Student: The target is the Peptidase propeptide and YPEB domain-containing protein from Bacillales.

Target sequence: MVNPTYSQRITIEQAMQIASKQIPGEVIHVDLDMDNGLLVYEVFISTAEGGVFEVDINVKTGVIEDIDQESSMFFNT

Starting minibinder: SNAELRRNARDLIDTVQEAVPQIRELAKVMPKRARYFIQSFKDLLRKYARDVEDPTELLDLIAQLDAIEAGIQ

In silico complex, binder last:
């Protein structure tokens, strides 16, 4: 956390950048959610391999709280 | 608890307040994406506005997002 004296949050753009650095791909969308008192940007990334990842970014610190793969979307083979 | 609810609502309010100008600018360049952010933010704001004792700030933010969305459509 660079949460110094001003208590600033990361921006939506910063969240997308953090997530894309971790999971290279195209950002599909970003949701704002509160999970057990923790506010996160949920960044969804589509990869070249066709997988979709959800990267949860702590709004206050920019820390990646979770990464989950939604790749079961390739159902027809 | 009520204390946890108020803390979470404050955190949400502060976050959305900082995000509003970002969304307003995004609406000029990427209106479809801005509309999706607005919907997600409003859904969460509404959830808290129903439960807090004084929803004034939450409702004000919803109104600000509605104004941005109306400018897109």
């Amino acid at each position: 956390m660079v949460n110094p004296t001003y208590s600033q949050r990361i921006t939506i753009e910063q969240a997308m950048q953090i997530a894309s650095k971790q999971i290279p791909g195209e950002v599909i969308h970003v949701d704002l959610d509160m999970d057990n008192g923790l506010l996160v940007y949920e960044v969804f990334i589509s990869t070249a391999e066709g997988g979709v990842f959800e990267v949860d970014i702590n709004v206050k610190t920019g820390v990646i709280e979770d990464i989950d793969q939604e790749s079961s979307m390739f159902f027809n083979t | 608890s009520n204390a946890e609810l108020r803390r979470n609502a404050r955190d949400l309010i502060d976050t959305v307040q900082e995000a509003v100008p970002q969304i307003r600018e995004l609406a000029k360049v990427m209106p479809k994406r801005a509309r999706y952010f607005i919907q997600s933010f409003k859904d969460l704001l509404r959830k808290y506005a129903r439960d807090v004792e004084d929803p004034t700030e939450l409702l004000d933010l919803i109104a600000q997002l509605d104004a941005i969305e109306a400018g897109i459509q």

Tutor: All the structures and binding outcomes we discuss are computed predictions, not measurements.

Student: What does Ile23→Glu do in the binder's first helix?

Tutor: The predicted effect is negative, so the starting sequence remains the working design. Both side chains only graze the target's Ile12. A charge may be unwelcome beside that hydrophobic residue, but the contacts alone don't explain the loss.

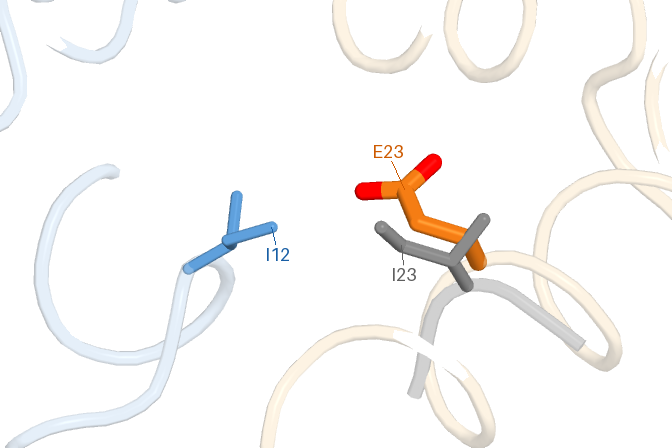
Ile23→Glu beside target Ile12, with the old side chain gray, the new one orange and target residues blue. Each close-up shows one of several predicted models, with close polar atoms joined by dashes; some don't hold up in repeat predictions, and the text doesn't count them.

Student: And Asp11→Tyr, in the same helix?

Tutor: Its predicted effect is negative, and Asp11 stays. Aspartate forms salt bridges with the target's Arg9 and Lys60. Tyrosine instead rests against target Met34, Leu39 and Lys60, which apparently doesn't make up for the lost charge pairing.

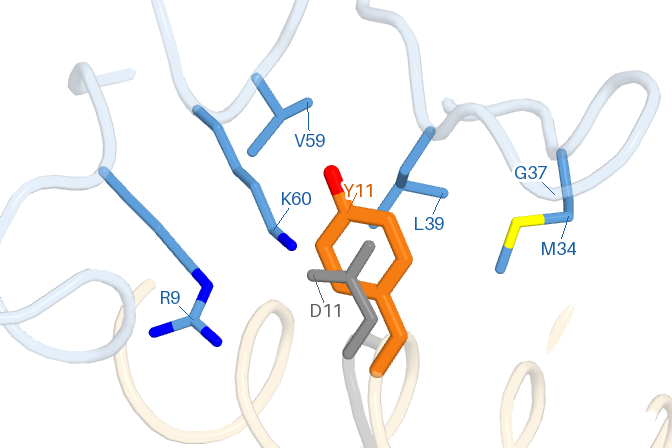
Asp11→Tyr with target Arg9, Met34, Leu39 and Lys60.

Student: What about Leu44→Ala in the second helix?

Tutor: That has a large negative predicted effect. Leucine lies against Leu32 and Asp33 on a target strand, whereas alanine scarcely reaches Leu32. Binder Leu12, Phe37 and Ser40 gain contacts, but these seem a poor substitute for leucine's hydrophobic reach. Leu44 stays.

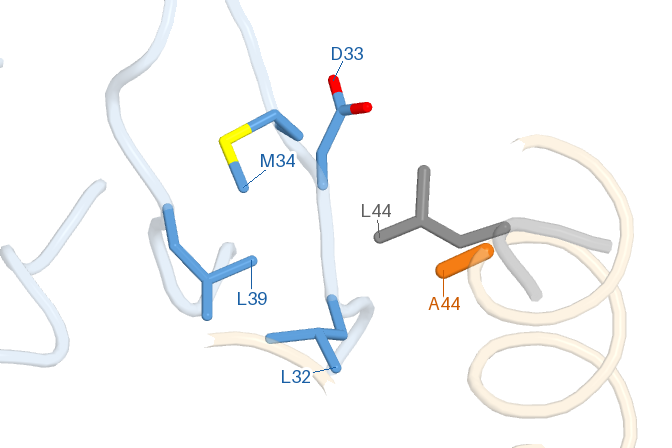
Leu44→Ala with target Leu32, Asp33, Met34 and Leu39.

Student: How does Tyr36→Gly fare, also in the second helix?

Tutor: The predicted effect is positive, and Gly36 enters the working design. Neither residue keeps a consistent contact with the target. Binder Ser40 now settles against target Asp31, so the benefit may be indirect. The cause is uncertain, especially as glycine usually destabilizes helices.

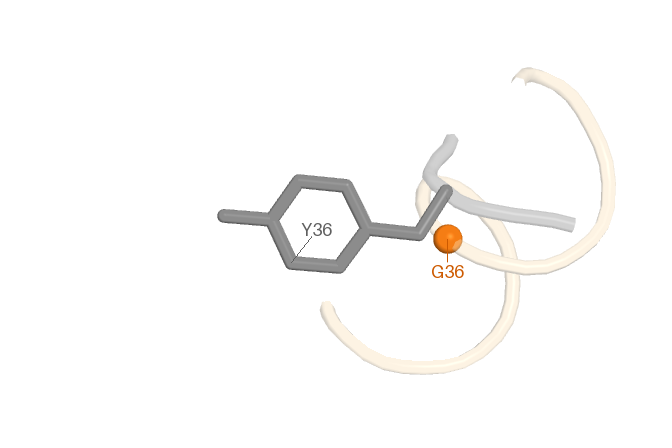
Tyr36→Gly, with no target residue near enough to draw.

Student: What happens with Thr15→Trp in the first helix?

Tutor: The predicted effect is strongly negative, so Thr15 stays. Threonine hydrogen-bonds to the target's Arg9 and nestles against both Arg9 and Leu39. With tryptophan, the binder can't be placed reliably. The bulky indole plausibly doesn't fit, though there are no dependable new contacts to interpret.

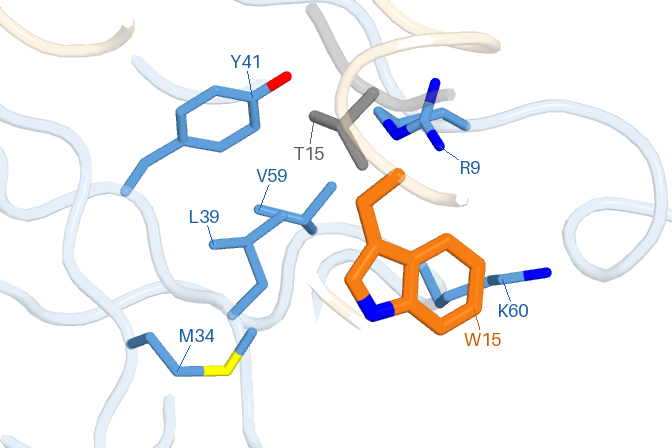
Thr15→Trp with target residues including Arg9, Leu39, Tyr41 and Val59.

Student: And Arg50→Lys in the second helix?

Tutor: This round is predicted to be neutral, leaving the working design as it is. The positive charge is conserved, and neither side chain steadily engages the target.

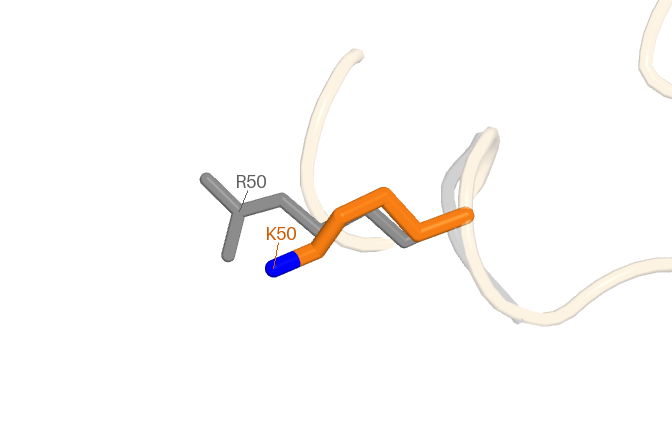
Arg50→Lys, with no target residue within drawing range.

Student: What does Ser40→Arg do in that helix?

Tutor: It comes out negative in the prediction, and Ser40 stays. Serine hydrogen-bonds to the target's Asp31 and to the backbone of its Leu32. Arginine makes a salt bridge with Asp31 but gives up the backbone bond. That suggests a short polar group close to the strand is worth more here than a charge pair.

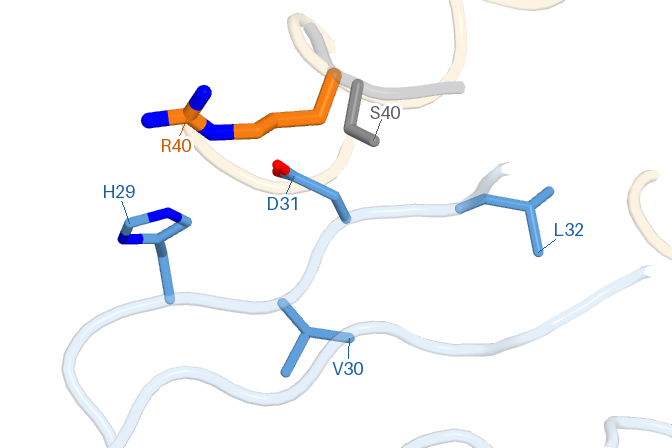
Ser40→Arg with target His29, Val30, Asp31 and Leu32.

Student: How about Gln22→Met in the first helix?

Tutor: The predicted effect is large and negative, so Gln22 stays. Glutamine leans on the target's Thr11 and hydrogen-bonds to the backbone of its Ile12. Methionine touches Ile12 but has no amide to make that bond, which probably helps anchor this end of the helix.

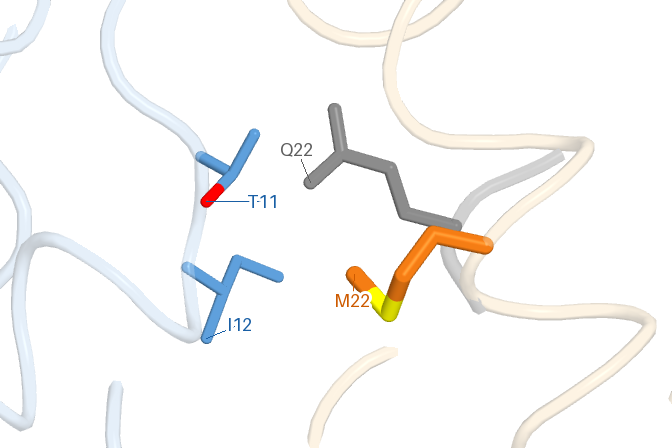
Gln22→Met with target Thr11 and Ile12.

Student: And Leu12→Tyr, earlier in the binder's first helix?

Tutor: Strongly negative, by prediction, and it is dropped. Leucine lightly brushes target Leu32, Met34 and Leu39, while tyrosine presses on Leu32. Despite gains elsewhere, including a salt bridge from binder Asp14 to target Arg9, the second helix suffers. Its Ser40 loses the backbone bond, and its Leu44 and Tyr48 lose target Asp33 and Met34, respectively. The larger ring may wedge that helix away.

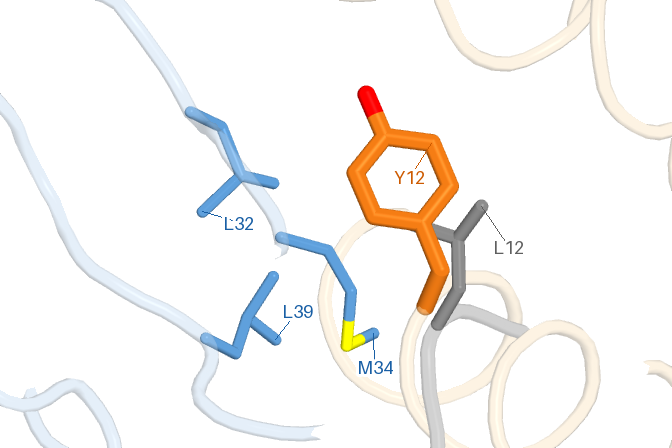
Leu12→Tyr with target Leu32, Met34 and Leu39.

Student: What comes of Phe41→Thr in the second helix?

Tutor: A positive predicted effect, so Thr41 joins Gly36 in the working design. Phenylalanine contacts the target's Ile12, Leu32 and Tyr41, and threonine only skims Leu32. However, binder Phe37 gains contacts with target Asp31, Leu32 and Tyr41. A smaller neighbor may let that ring settle into the hydrophobic patch.

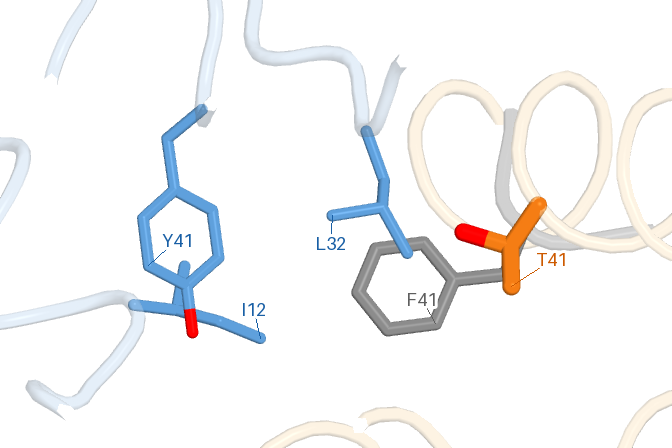
Binder Phe41→Thr with target Ile12, Leu32 and Tyr41.

Student: What about Thr15→Glu in the first helix?

Tutor: The predicted effect is negative, and threonine stays. Glutamate trades the hydrogen bond to target Arg9 for a salt bridge, hydrogen-bonds to target Tyr41, and lies against target Leu32, Leu39 and Val59. Meanwhile, binder Glu18 loses its salt bridge to Arg9. A longer, charged side chain may be costly among those hydrophobic residues, and may compete for the arginine.

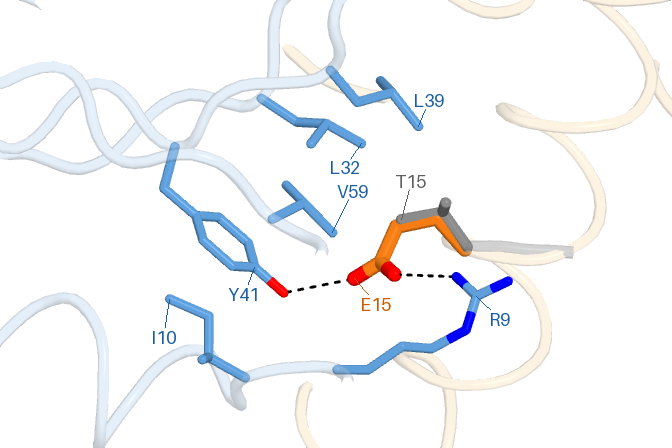
Thr15→Glu with target Arg9, Leu32, Leu39, Tyr41 and Val59.

Student: And Asp11→Glu, one turn away?

Tutor: That is neutral in the prediction, so Asp11 remains. Glutamate loses a contact with target Leu39 but keeps the salt bridges to target Arg9 and Lys60. Taken with the tyrosine round, this suggests that charge matters more here than exact length.

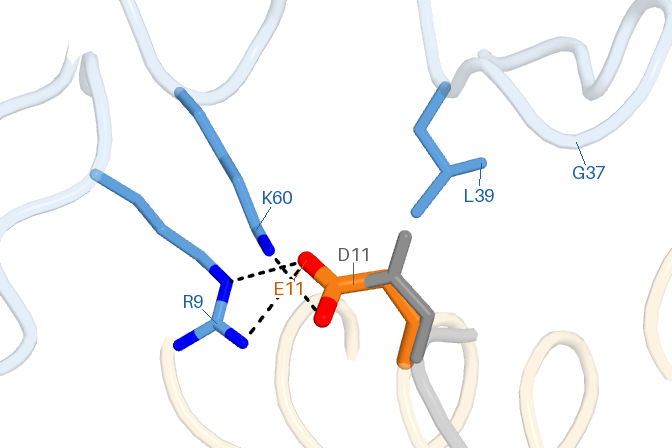
Asp11→Glu with target Arg9, Gly37, Leu39 and Lys60.

Student: What does Asp66→Glu do in the third helix?

Tutor: Essentially no change is predicted, and it isn't carried forward. Both residues are acidic, and neither has a lasting contact with the target.

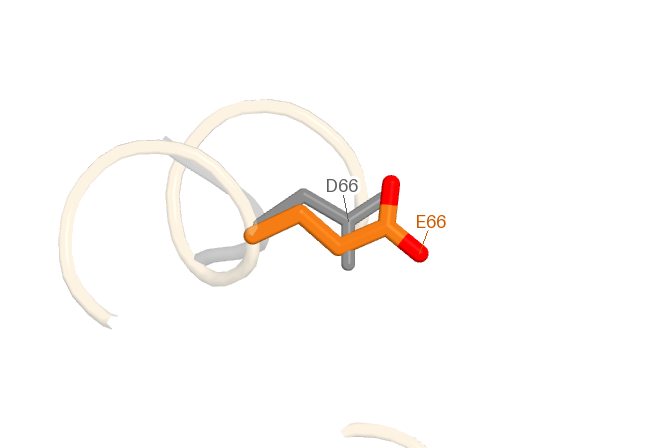
Asp66→Glu, with no target residue close enough to show.

Student: How does Leu12→Glu fare in the first helix?

Tutor: Its predicted effect is strongly negative, so Leu12 stays. The binder adopts a different pose, with glutamate against target Met34 and Asn36 and hydrogen-bonded to the Asn36 backbone. The hydrophobic surroundings that leucine brushes probably suit a charge poorly. As with tyrosine, a lightly contacting position seems to influence how the whole binder sits.

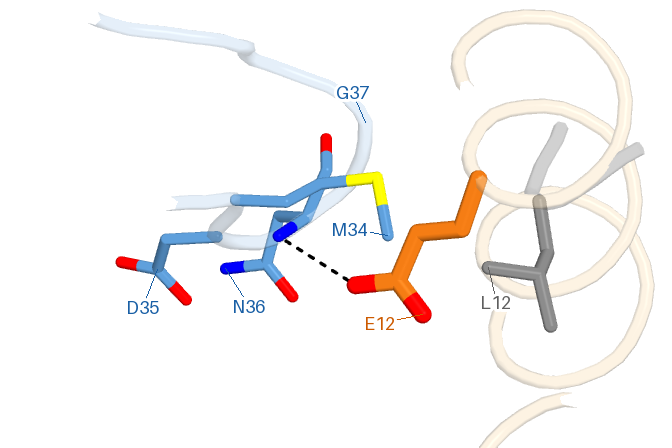
Leu12→Glu, with the old binder laid onto the new pose, near target Met34, Asp35, Asn36 and Gly37.

Student: And the replacement Thr15→Val?

Tutor: The predicted effect is neutral, and the working design keeps threonine. Valine can't hydrogen-bond to target Arg9, but still touches it and target Leu39, adding Leu32 and Val59. Binder Asp11 loses its bridge to Arg9. Alongside tryptophan and glutamate, this suggests that a compact, branched shape matters more than the hydroxyl.

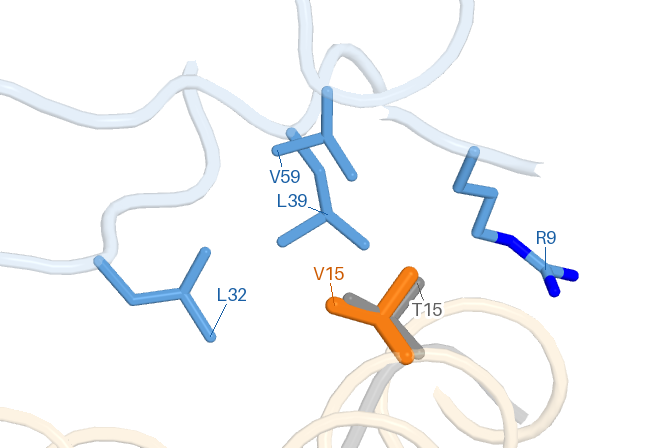
Thr15→Val with target Arg9, Leu32, Leu39 and Val59.

Student: What about Val16→Phe, next door?

Tutor: A large negative effect is predicted, and Val16 stays. Valine only just reaches the target's Leu32, while phenylalanine sits firmly against it. The ring may crowd the interface or the binder's own core, but the contacts don't establish that.

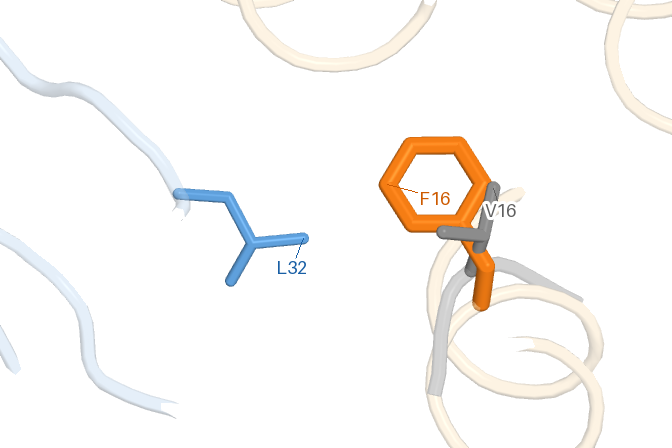
Val16→Phe beside target Leu32.

Student: What happens with Asn8→Val, early in the first helix?

Tutor: The prediction is neutral, so Asn8 remains. Both residues rest against the target's Met34, a contact that apparently doesn't need the amide.

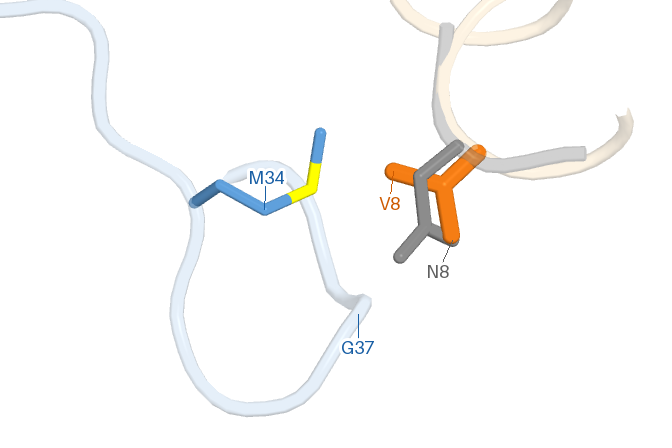
Asn8→Val with target Met34 and Gly37.

Student: And Arg33→Ile in the second helix?

Tutor: The predicted effect is positive, and the working design takes Ile33. Arginine makes a salt bridge with target Glu26 and a hydrogen bond to the backbone of target Val27. Isoleucine gives up both, keeps the contacts with Val27 and Ile28, and adds Val30 on the same strand. Binder Met30 also meets target Met16. A branched hydrophobic side chain seems the better match for this nonpolar stretch.

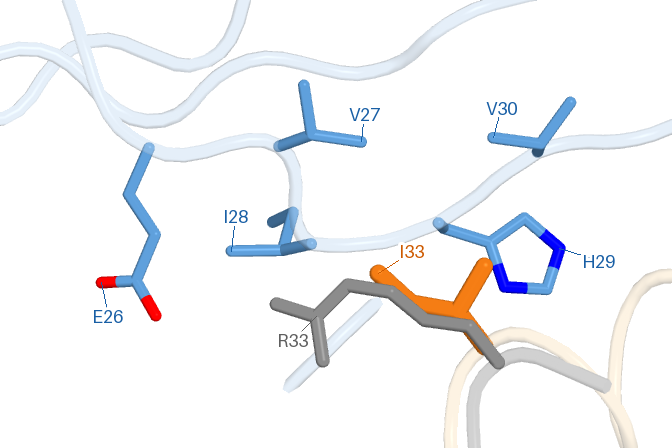
Arg33→Ile with target Glu26, Val27, Ile28 and Val30.

Student: What does Val16→Ser do in the first helix?

Tutor: Its predicted effect is neutral, and valine is retained. Serine, like valine, just grazes target Leu32, while binder Gln22 gains a contact with target Ile12. Given the phenylalanine result, small size seems more important here than polarity.

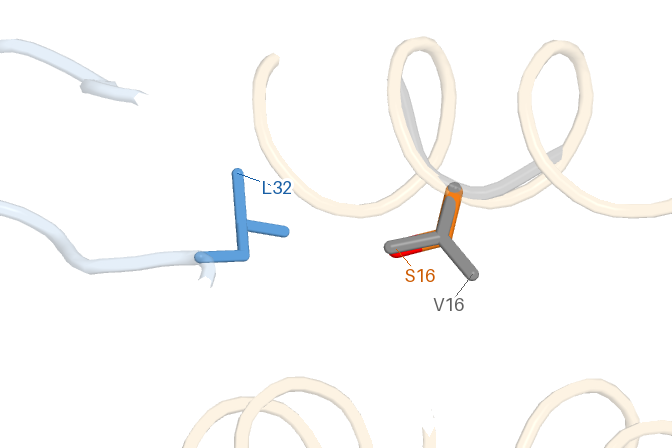
Val16→Ser beside target Leu32.

Student: Which design comes out best overall?

Tutor: The one carrying Tyr36→Gly, Phe41→Thr and Arg33→Ile. Their combined predicted effect is strongly positive relative to the start, and the interface is modelled with confidence.

Final sequence: SNAELRRNARDLIDTVQEAVPQIRELAKVMPKIARGFIQSTKDLLRKYARDVEDPTELLDLIAQLDAIEAGIQ

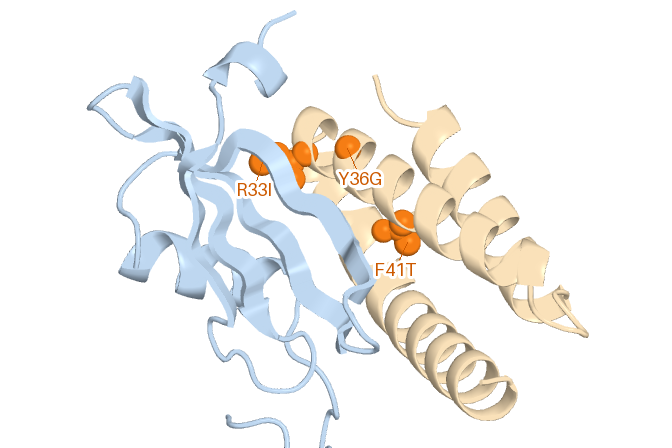
The final complex, with the target pale blue, the binder pale orange and side chains that differ from the start as orange spheres.

Student: So what does this target want from a binder?

Tutor: On the binder's first helix, the predictions favor an acidic residue at 11 for target Arg9 and Lys60, compact threonine or valine at 15, and glutamine at 22 for the target's Ile12 backbone. They also favor leucine at 12 and a small residue at 16, though both make only light contact.

On the second helix, they favor hydrophobic side chains along the target strand from Val27 to Met34: isoleucine at 33, leucine at 44, and Phe37, whose role is inferred from its contacts. Serine at 40 supplies a backbone hydrogen bond. Threonine at 41 and glycine at 36 do better than the aromatics they replace.

The predictions argue against bulky rings at binder positions 12, 15 and 16, glutamate at 12, 15 or 23, losing the charge at 11, shortening Leu44, and giving up the backbone bonds made by Gln22 and Ser40.